# Stepwise changes to a minibinder against a Bacillaceae group-specific protein

Target, a group-specific protein from Bacillaceae: MKFYIASTFANKAAVQTLRDGLVRLGFTHTYDWTQNERALDAEALAAIGALERKAVSACEVFFMLLPAGKGSHIEFGMALAQKKRIILYAAEPIDPATAPTFYFDKDVEHVYGSLDACYRQLEKREGNLCH

Starting binder: GNSSRRKFSPEARAELYDLFEDFVADYAELRRQGVSEERLALFEDAFEEAARDILEEYGLDPDEDFEAAWDDFLEWRRRNS

The structures and binding effects described here, however plausible, are computed predictions rather than measurements.

## Step 1: Asp26→Ala

Carrying Asp26→Ala, the binder is predicted to far outperform the starting design, and it becomes the incumbent. Asp26, on the binder's second helix, packs against the target's Arg53 and Met78 and forms a salt bridge with Arg53. Alanine keeps only the Met78 contact, while the binder's neighbouring Ala25 settles against Arg53. The bridge from binder Glu15 to target Lys70 also lapses. Burying a carboxylate beside methionine may cost more than its salt bridge repays.

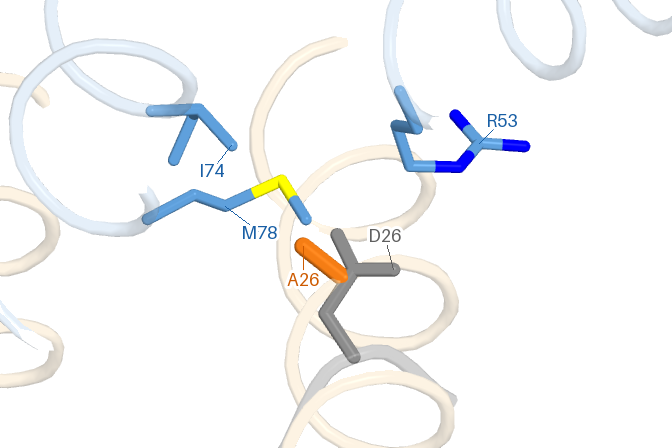
Asp26→Ala beside target Arg53, Ile74 and Met78, with the old side chain in gray, the new one in orange and target residues in blue. Here and below, any dashes link polar atoms that lie close in one sampled model; the description keeps to bonds found in a majority of the models.

## Step 2: Ala68→Ile

Ala68→Ile likely leaves complex formation about as it was, and the incumbent stays. Position 68 lies on the binder's fourth helix, where neither side chain makes steady contact with the target. The added hydrophobic bulk apparently has nothing on the target to cover.

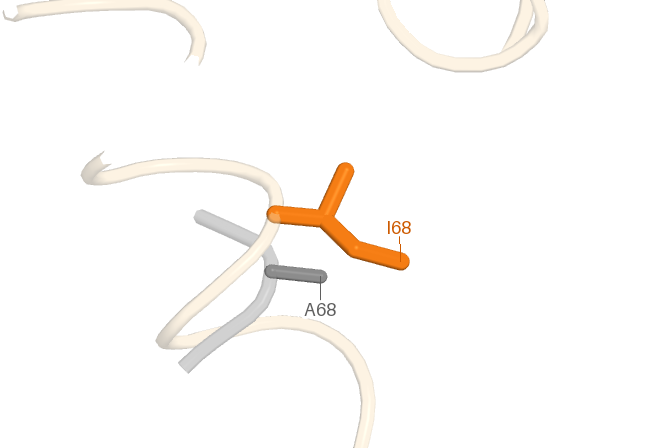
Ala68→Ile, with no target residue close enough to be drawn.

## Step 3: Ala46→Gly

In silico, the Ala46→Gly variant's affinity falls far below the incumbent's, so alanine stays. Ala46, on the binder's third helix, rests against the target's Phe102, whereas glycine only grazes that ring and His73. Removing the methyl group probably leaves a gap, and glycine's flexibility may also weaken the helix.

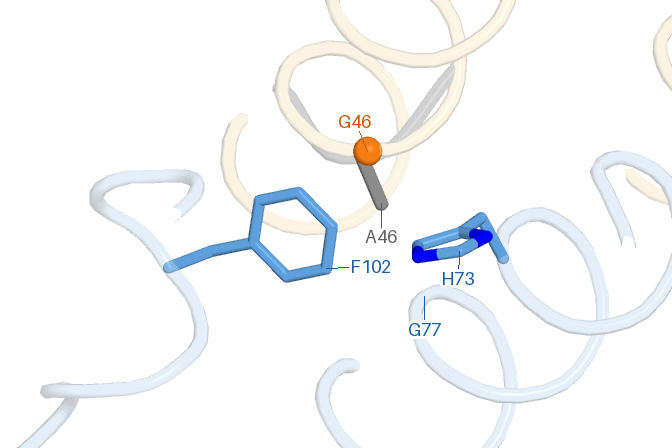
Ala46→Gly near target His73, Gly77 and Phe102.

## Step 4: Phe23→Tyr

Phe23→Tyr is expected to leave the binder better able to bind, and it joins Ala26 in the incumbent. Either ring at this second-helix position only brushes the target's Ile74. Elsewhere, binder Glu29 begins to pack against target Met78. The helix may have shifted subtly, but the contacts at position 23 do not explain the gain.

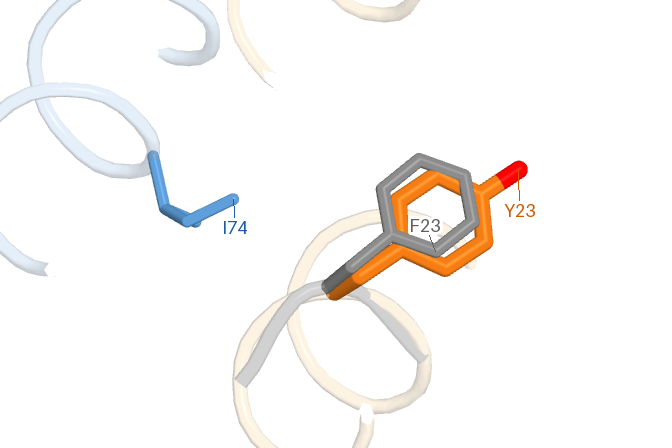
Phe23→Tyr near target Ile74.

## Step 5: Phe43→Tyr

With Phe43→Tyr, the binder is predicted to fall far short of the incumbent, and the change is dropped. Phe43, on the third helix, lies across the target's Ile74, Gly77 and Met78, and tyrosine touches the same residues. This nonpolar patch probably offers the added hydroxyl no partner to replace water. Binder Arg39 also ends up near the like charge of target Lys83, which may add to the penalty.

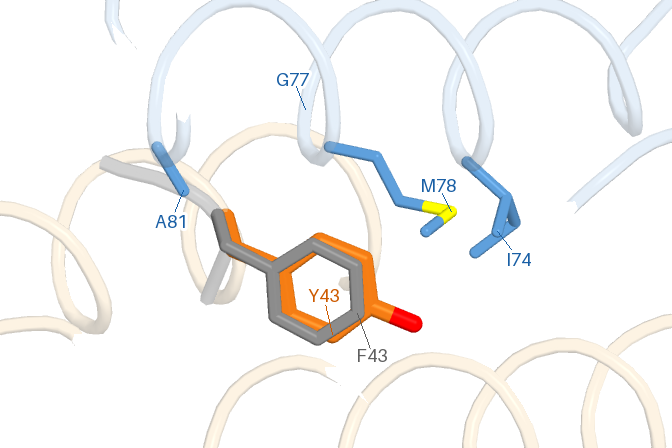
Phe43→Tyr against target Ile74, Gly77, Met78 and Ala81.

## Step 6: Phe43→Gln

Phe43→Gln likely disfavors complex formation strongly, so phenylalanine stays. The variant cannot be placed reliably on the target, leaving no new contacts to interpret. Gly77 has no side chain and so exposes a stretch of target helix that a flat ring can cover. Together with the tyrosine result, this suggests that the patch needs a wholly nonpolar partner.

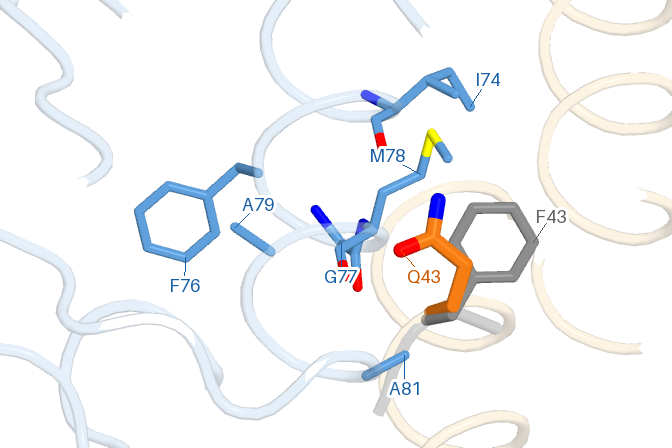
Phe43→Gln, laid onto the earlier design's pose, near target Ile74, Gly77, Met78 and Ala81.

## Step 7: Phe47→Arg

Computed affinity declines with Phe47→Arg, and the incumbent is kept. One helical turn beyond binder Phe43, Phe47 packs against the target's Ile74, while arginine finds no lasting contact. Binder Tyr23 now leans on Ile74, but binder Gln33 and Leu42 stop packing against target Gln82 and Leu80, respectively. A flexible, charged side chain seems a poor cover for isoleucine.

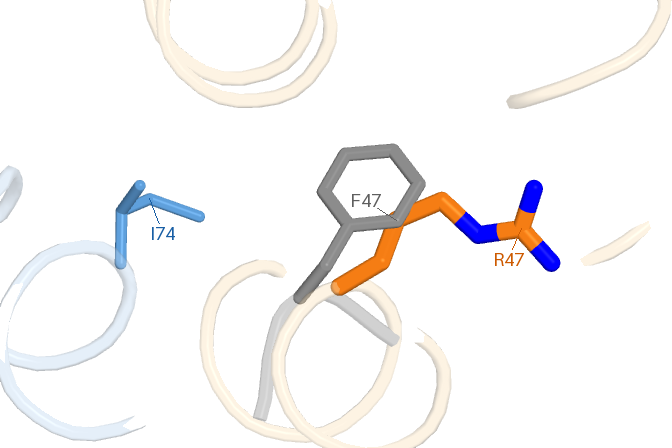
Phe47→Arg near target Ile74.

## Step 8: Ala46→Val

Ala46→Val is predicted to make the binder better at engaging the target, and it is carried forward with Tyr23 and Ala26. Valine retains alanine's contact with target Phe102 and also reaches Gly77. Nearby, binder Glu49 now packs against target Thr101 and hydrogen-bonds to both its side chain and its backbone. Binder Arg39 moves clear of the like-charged target Lys106, though binder Leu19 and Gln33 lose their packing against target Lys70 and Gln82. Valine plausibly fills space that alanine leaves open.

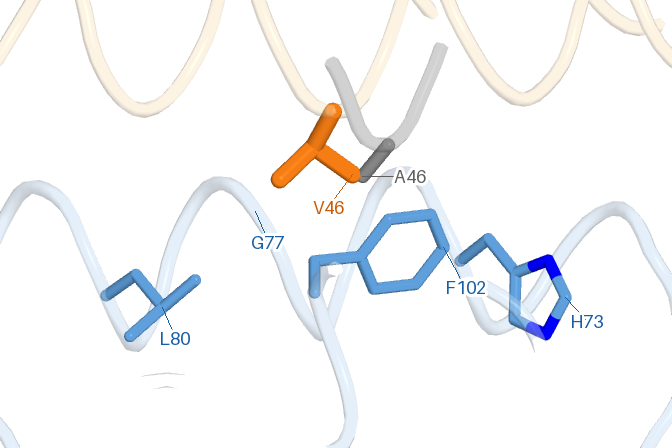
Ala46→Val among target His73, Gly77, Leu80 and Phe102.

## Step 9: Glu37→Arg

The binder carrying Glu37→Arg roughly matches the incumbent in predicted binding, and the change is not kept. Position 37, near the start of the third helix, has no steady hold on the target with either residue. Even a charge reversal seems to matter little away from the contact surface.

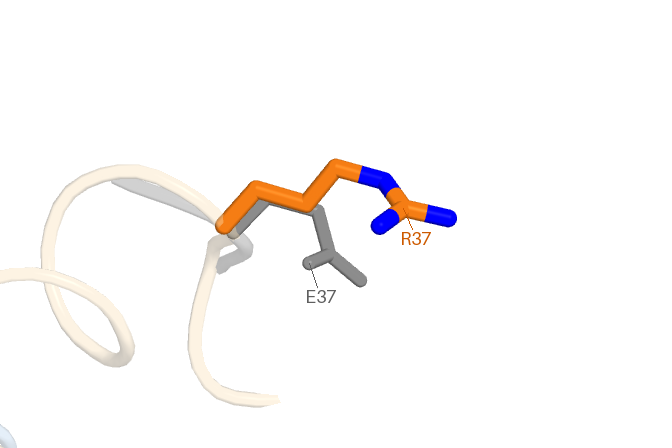
Glu37→Arg, with no target residue within drawing range.

## Step 10: Ala26→Glu

Ala26→Glu likely sets complex formation back a long way, and alanine remains. Glutamate extends beyond target Met78 to touch Arg53 and Ile74, but forms no salt bridge. Meanwhile binder Glu49 loses its hydrogen bonds and packing with target Thr101. As with the original aspartate, a larger, charged group appears to fit badly here, despite touching more of the target.

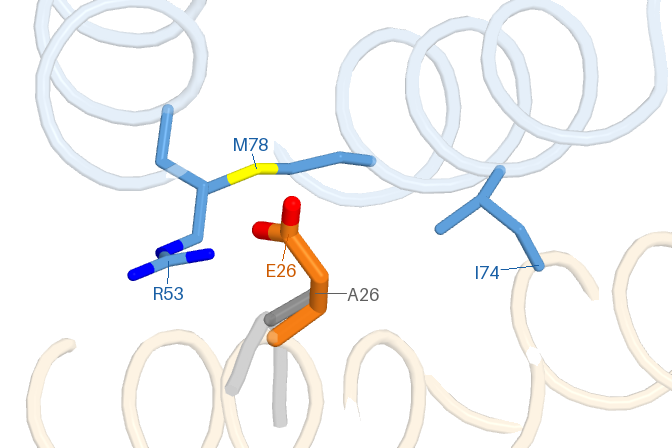
Ala26→Glu beside target Arg53, Ile74 and Met78.

## Step 11: Arg39→Val

Modelled affinity drops steeply with Arg39→Val, leaving the incumbent in place. Arg39, early in the third helix, hydrogen-bonds to the backbone of target Leu80 and packs against Ala81 and Lys83, where a target helix ends. With valine, no dependable binding arrangement emerges. Its short side chain cannot donate a hydrogen bond, so the change probably removes an anchor.

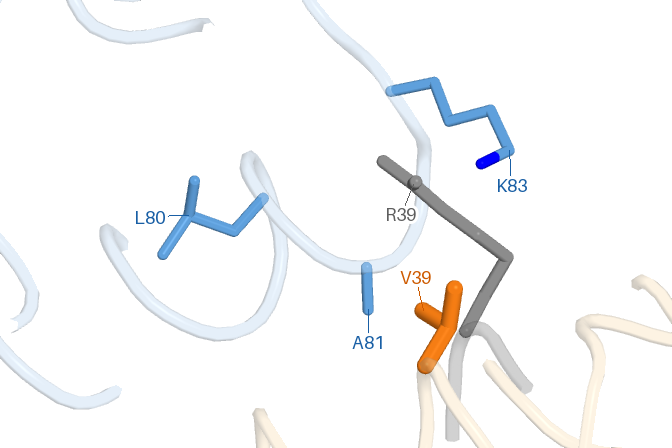
Arg39→Val near target Leu80, Ala81 and Lys83.

## Step 12: Leu30→Ala

Leu30→Ala is expected to leave the binder much less able to bind, and it is set aside. Leu30, on the second helix, packs against the target's Ala81 and Gln82, while alanine scarcely reaches Gln82. Binder Gln33 loses its hydrogen bonds to target Ser57 and Gln82, and binder Glu49 loses its bond to the Thr101 backbone. New contacts, including a hydrogen bond from binder Glu29 to target Ser57, apparently cannot replace leucine's nonpolar bulk.

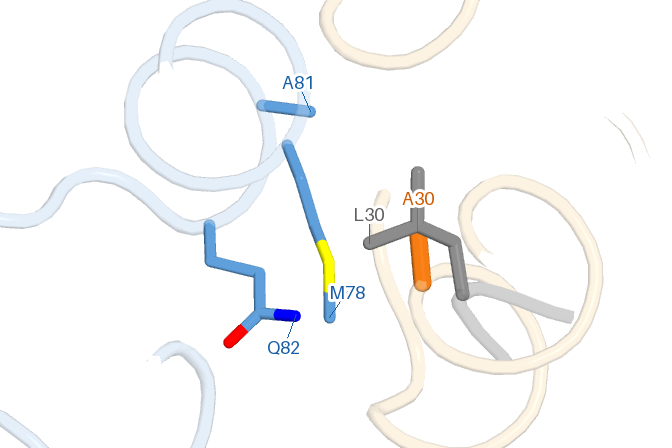
Leu30→Ala near target Met78, Ala81 and Gln82.

## Step 13: Val46→Met

With Val46→Met, the binder is predicted to underperform the incumbent, so valine stays. Methionine adds target His73 and Ile74 to valine's contacts with Gly77 and Phe102. However, binder Phe47 comes off Ile74, and binder Gln33 loses its hydrogen bond to target Gln82. The longer side chain may win its contacts by crowding out others.

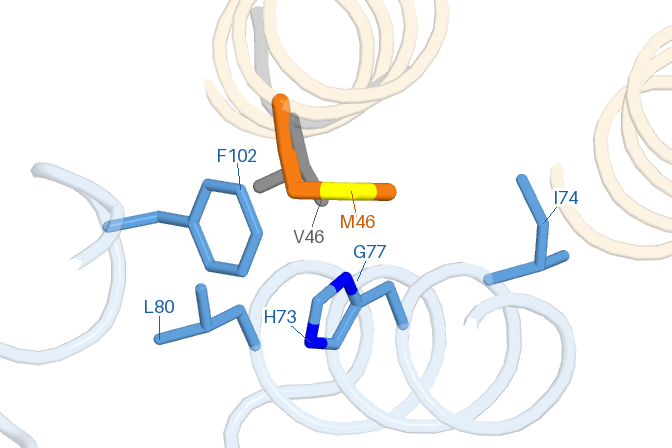
Val46→Met among target His73, Ile74, Gly77, Leu80 and Phe102.

## Step 14: Tyr23→Phe

Tyr23→Phe likely leaves complex formation essentially unaffected, and the incumbent keeps tyrosine. Both rings again make only glancing contact with target Ile74. This reverses step 4, now with Val46 present, without giving back the predicted gain. The hydroxyl's benefit therefore seems either uncertain or dependent on the rest of the binder.

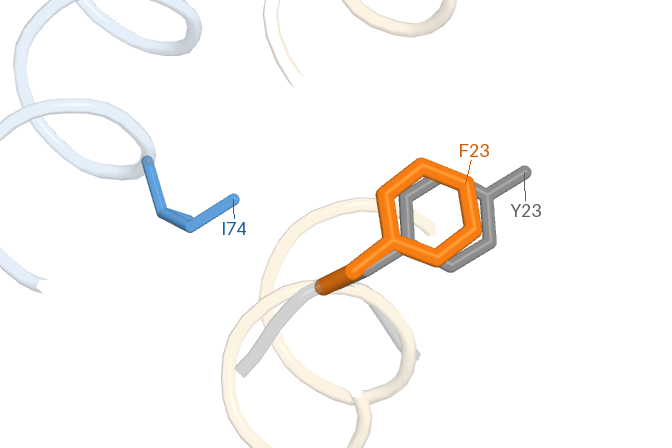
Tyr23→Phe near target Ile74.

## Step 15: Val46→Tyr

In silico, Val46→Tyr lowers affinity far below the incumbent's, and valine is retained. Tyrosine still touches target Phe102, but trades Gly77 for Leu80 and hydrogen-bonds to Asp105. Binder Gln33 gives up its hydrogen bonds to target Ser57 and Gln82, with binder Glu29 taking over at Ser57. The ring is probably too large for this site and shifts the binder, at a cost the new bonds do not cover.

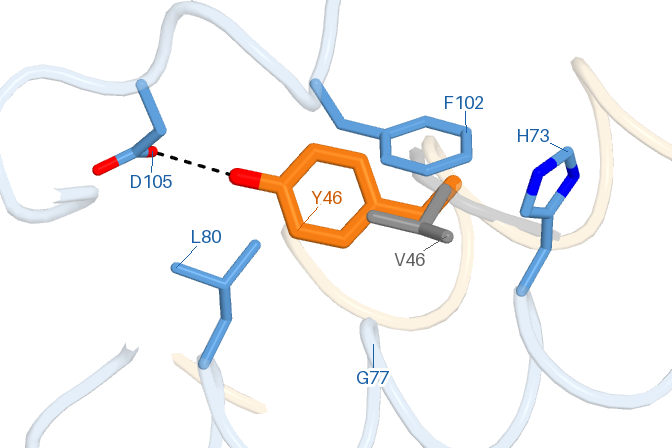
Val46→Tyr among target His73, Gly77, Leu80, Phe102 and Asp105.

## Step 16: Arg39→Tyr

Arg39→Tyr is predicted to leave the binder far less able to bind, and arginine stays. As with valine, the variant has no trustworthy placement on the target. Tyrosine offers bulk and a hydrogen-bond donor, but presumably lacks the flexible reach and positive charge that suit arginine to the backbone carbonyl of target Leu80.

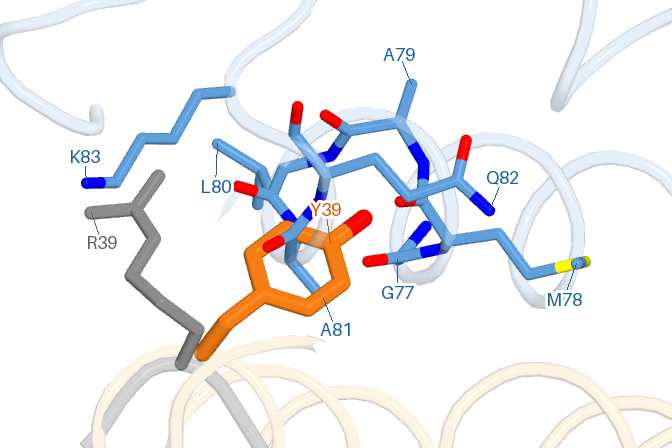
Arg39→Tyr, laid onto the earlier design's pose, near target Leu80, Ala81, Gln82 and Lys83.

## What the predictions favor

The best design overall comes from step 8 and carries Phe23→Tyr/Asp26→Ala/Ala46→Val. It is predicted to bind far better than the starting binder, with a confidently modelled interface.

Final binder: GNSSRRKFSPEARAELYDLFEDYVAAYAELRRQGVSEERLALFEDVFEEAARDILEEYGLDPDEDFEAAWDDFLEWRRRNS

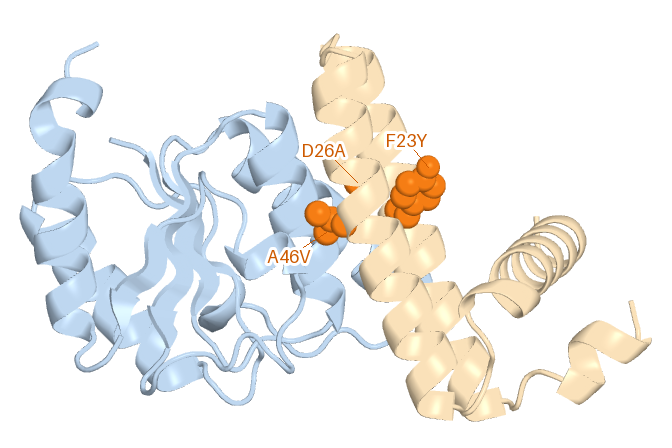
The final complex, with the target in pale blue, the binder in pale orange and side chains that differ from the start as orange spheres.

The predictions favor laying the binder's second and third helices over the target helix that runs through Ile74, Gly77, Met78 and Ala81. On the binder, they call for phenylalanine's nonpolar ring at 43 and 47 and leucine's bulk at 30. Size matters most finely at binder positions 26 and 46: small, uncharged alanine suits Met78, and compact valine fits against Gly77 and Phe102.

Around this core, the favored polar anchor is binder Arg39, bonded to the target's Leu80 backbone. In the final model, binder Gln33 also bonds to target Ser57 and Gln82, Glu49 bonds to target Thr101, and Glu15 and Glu57 pair with target Lys70, though none of these binder residues is tested directly. Binder position 23 accepts either phenylalanine or tyrosine, and the changes tried at 37 and 68 make little difference.

The predictions argue against acidic residues at binder position 26, polar groups at 43, arginine at 47, trimming Leu30 or replacing Arg39. At 46, they disfavor both glycine and side chains as large as methionine or tyrosine.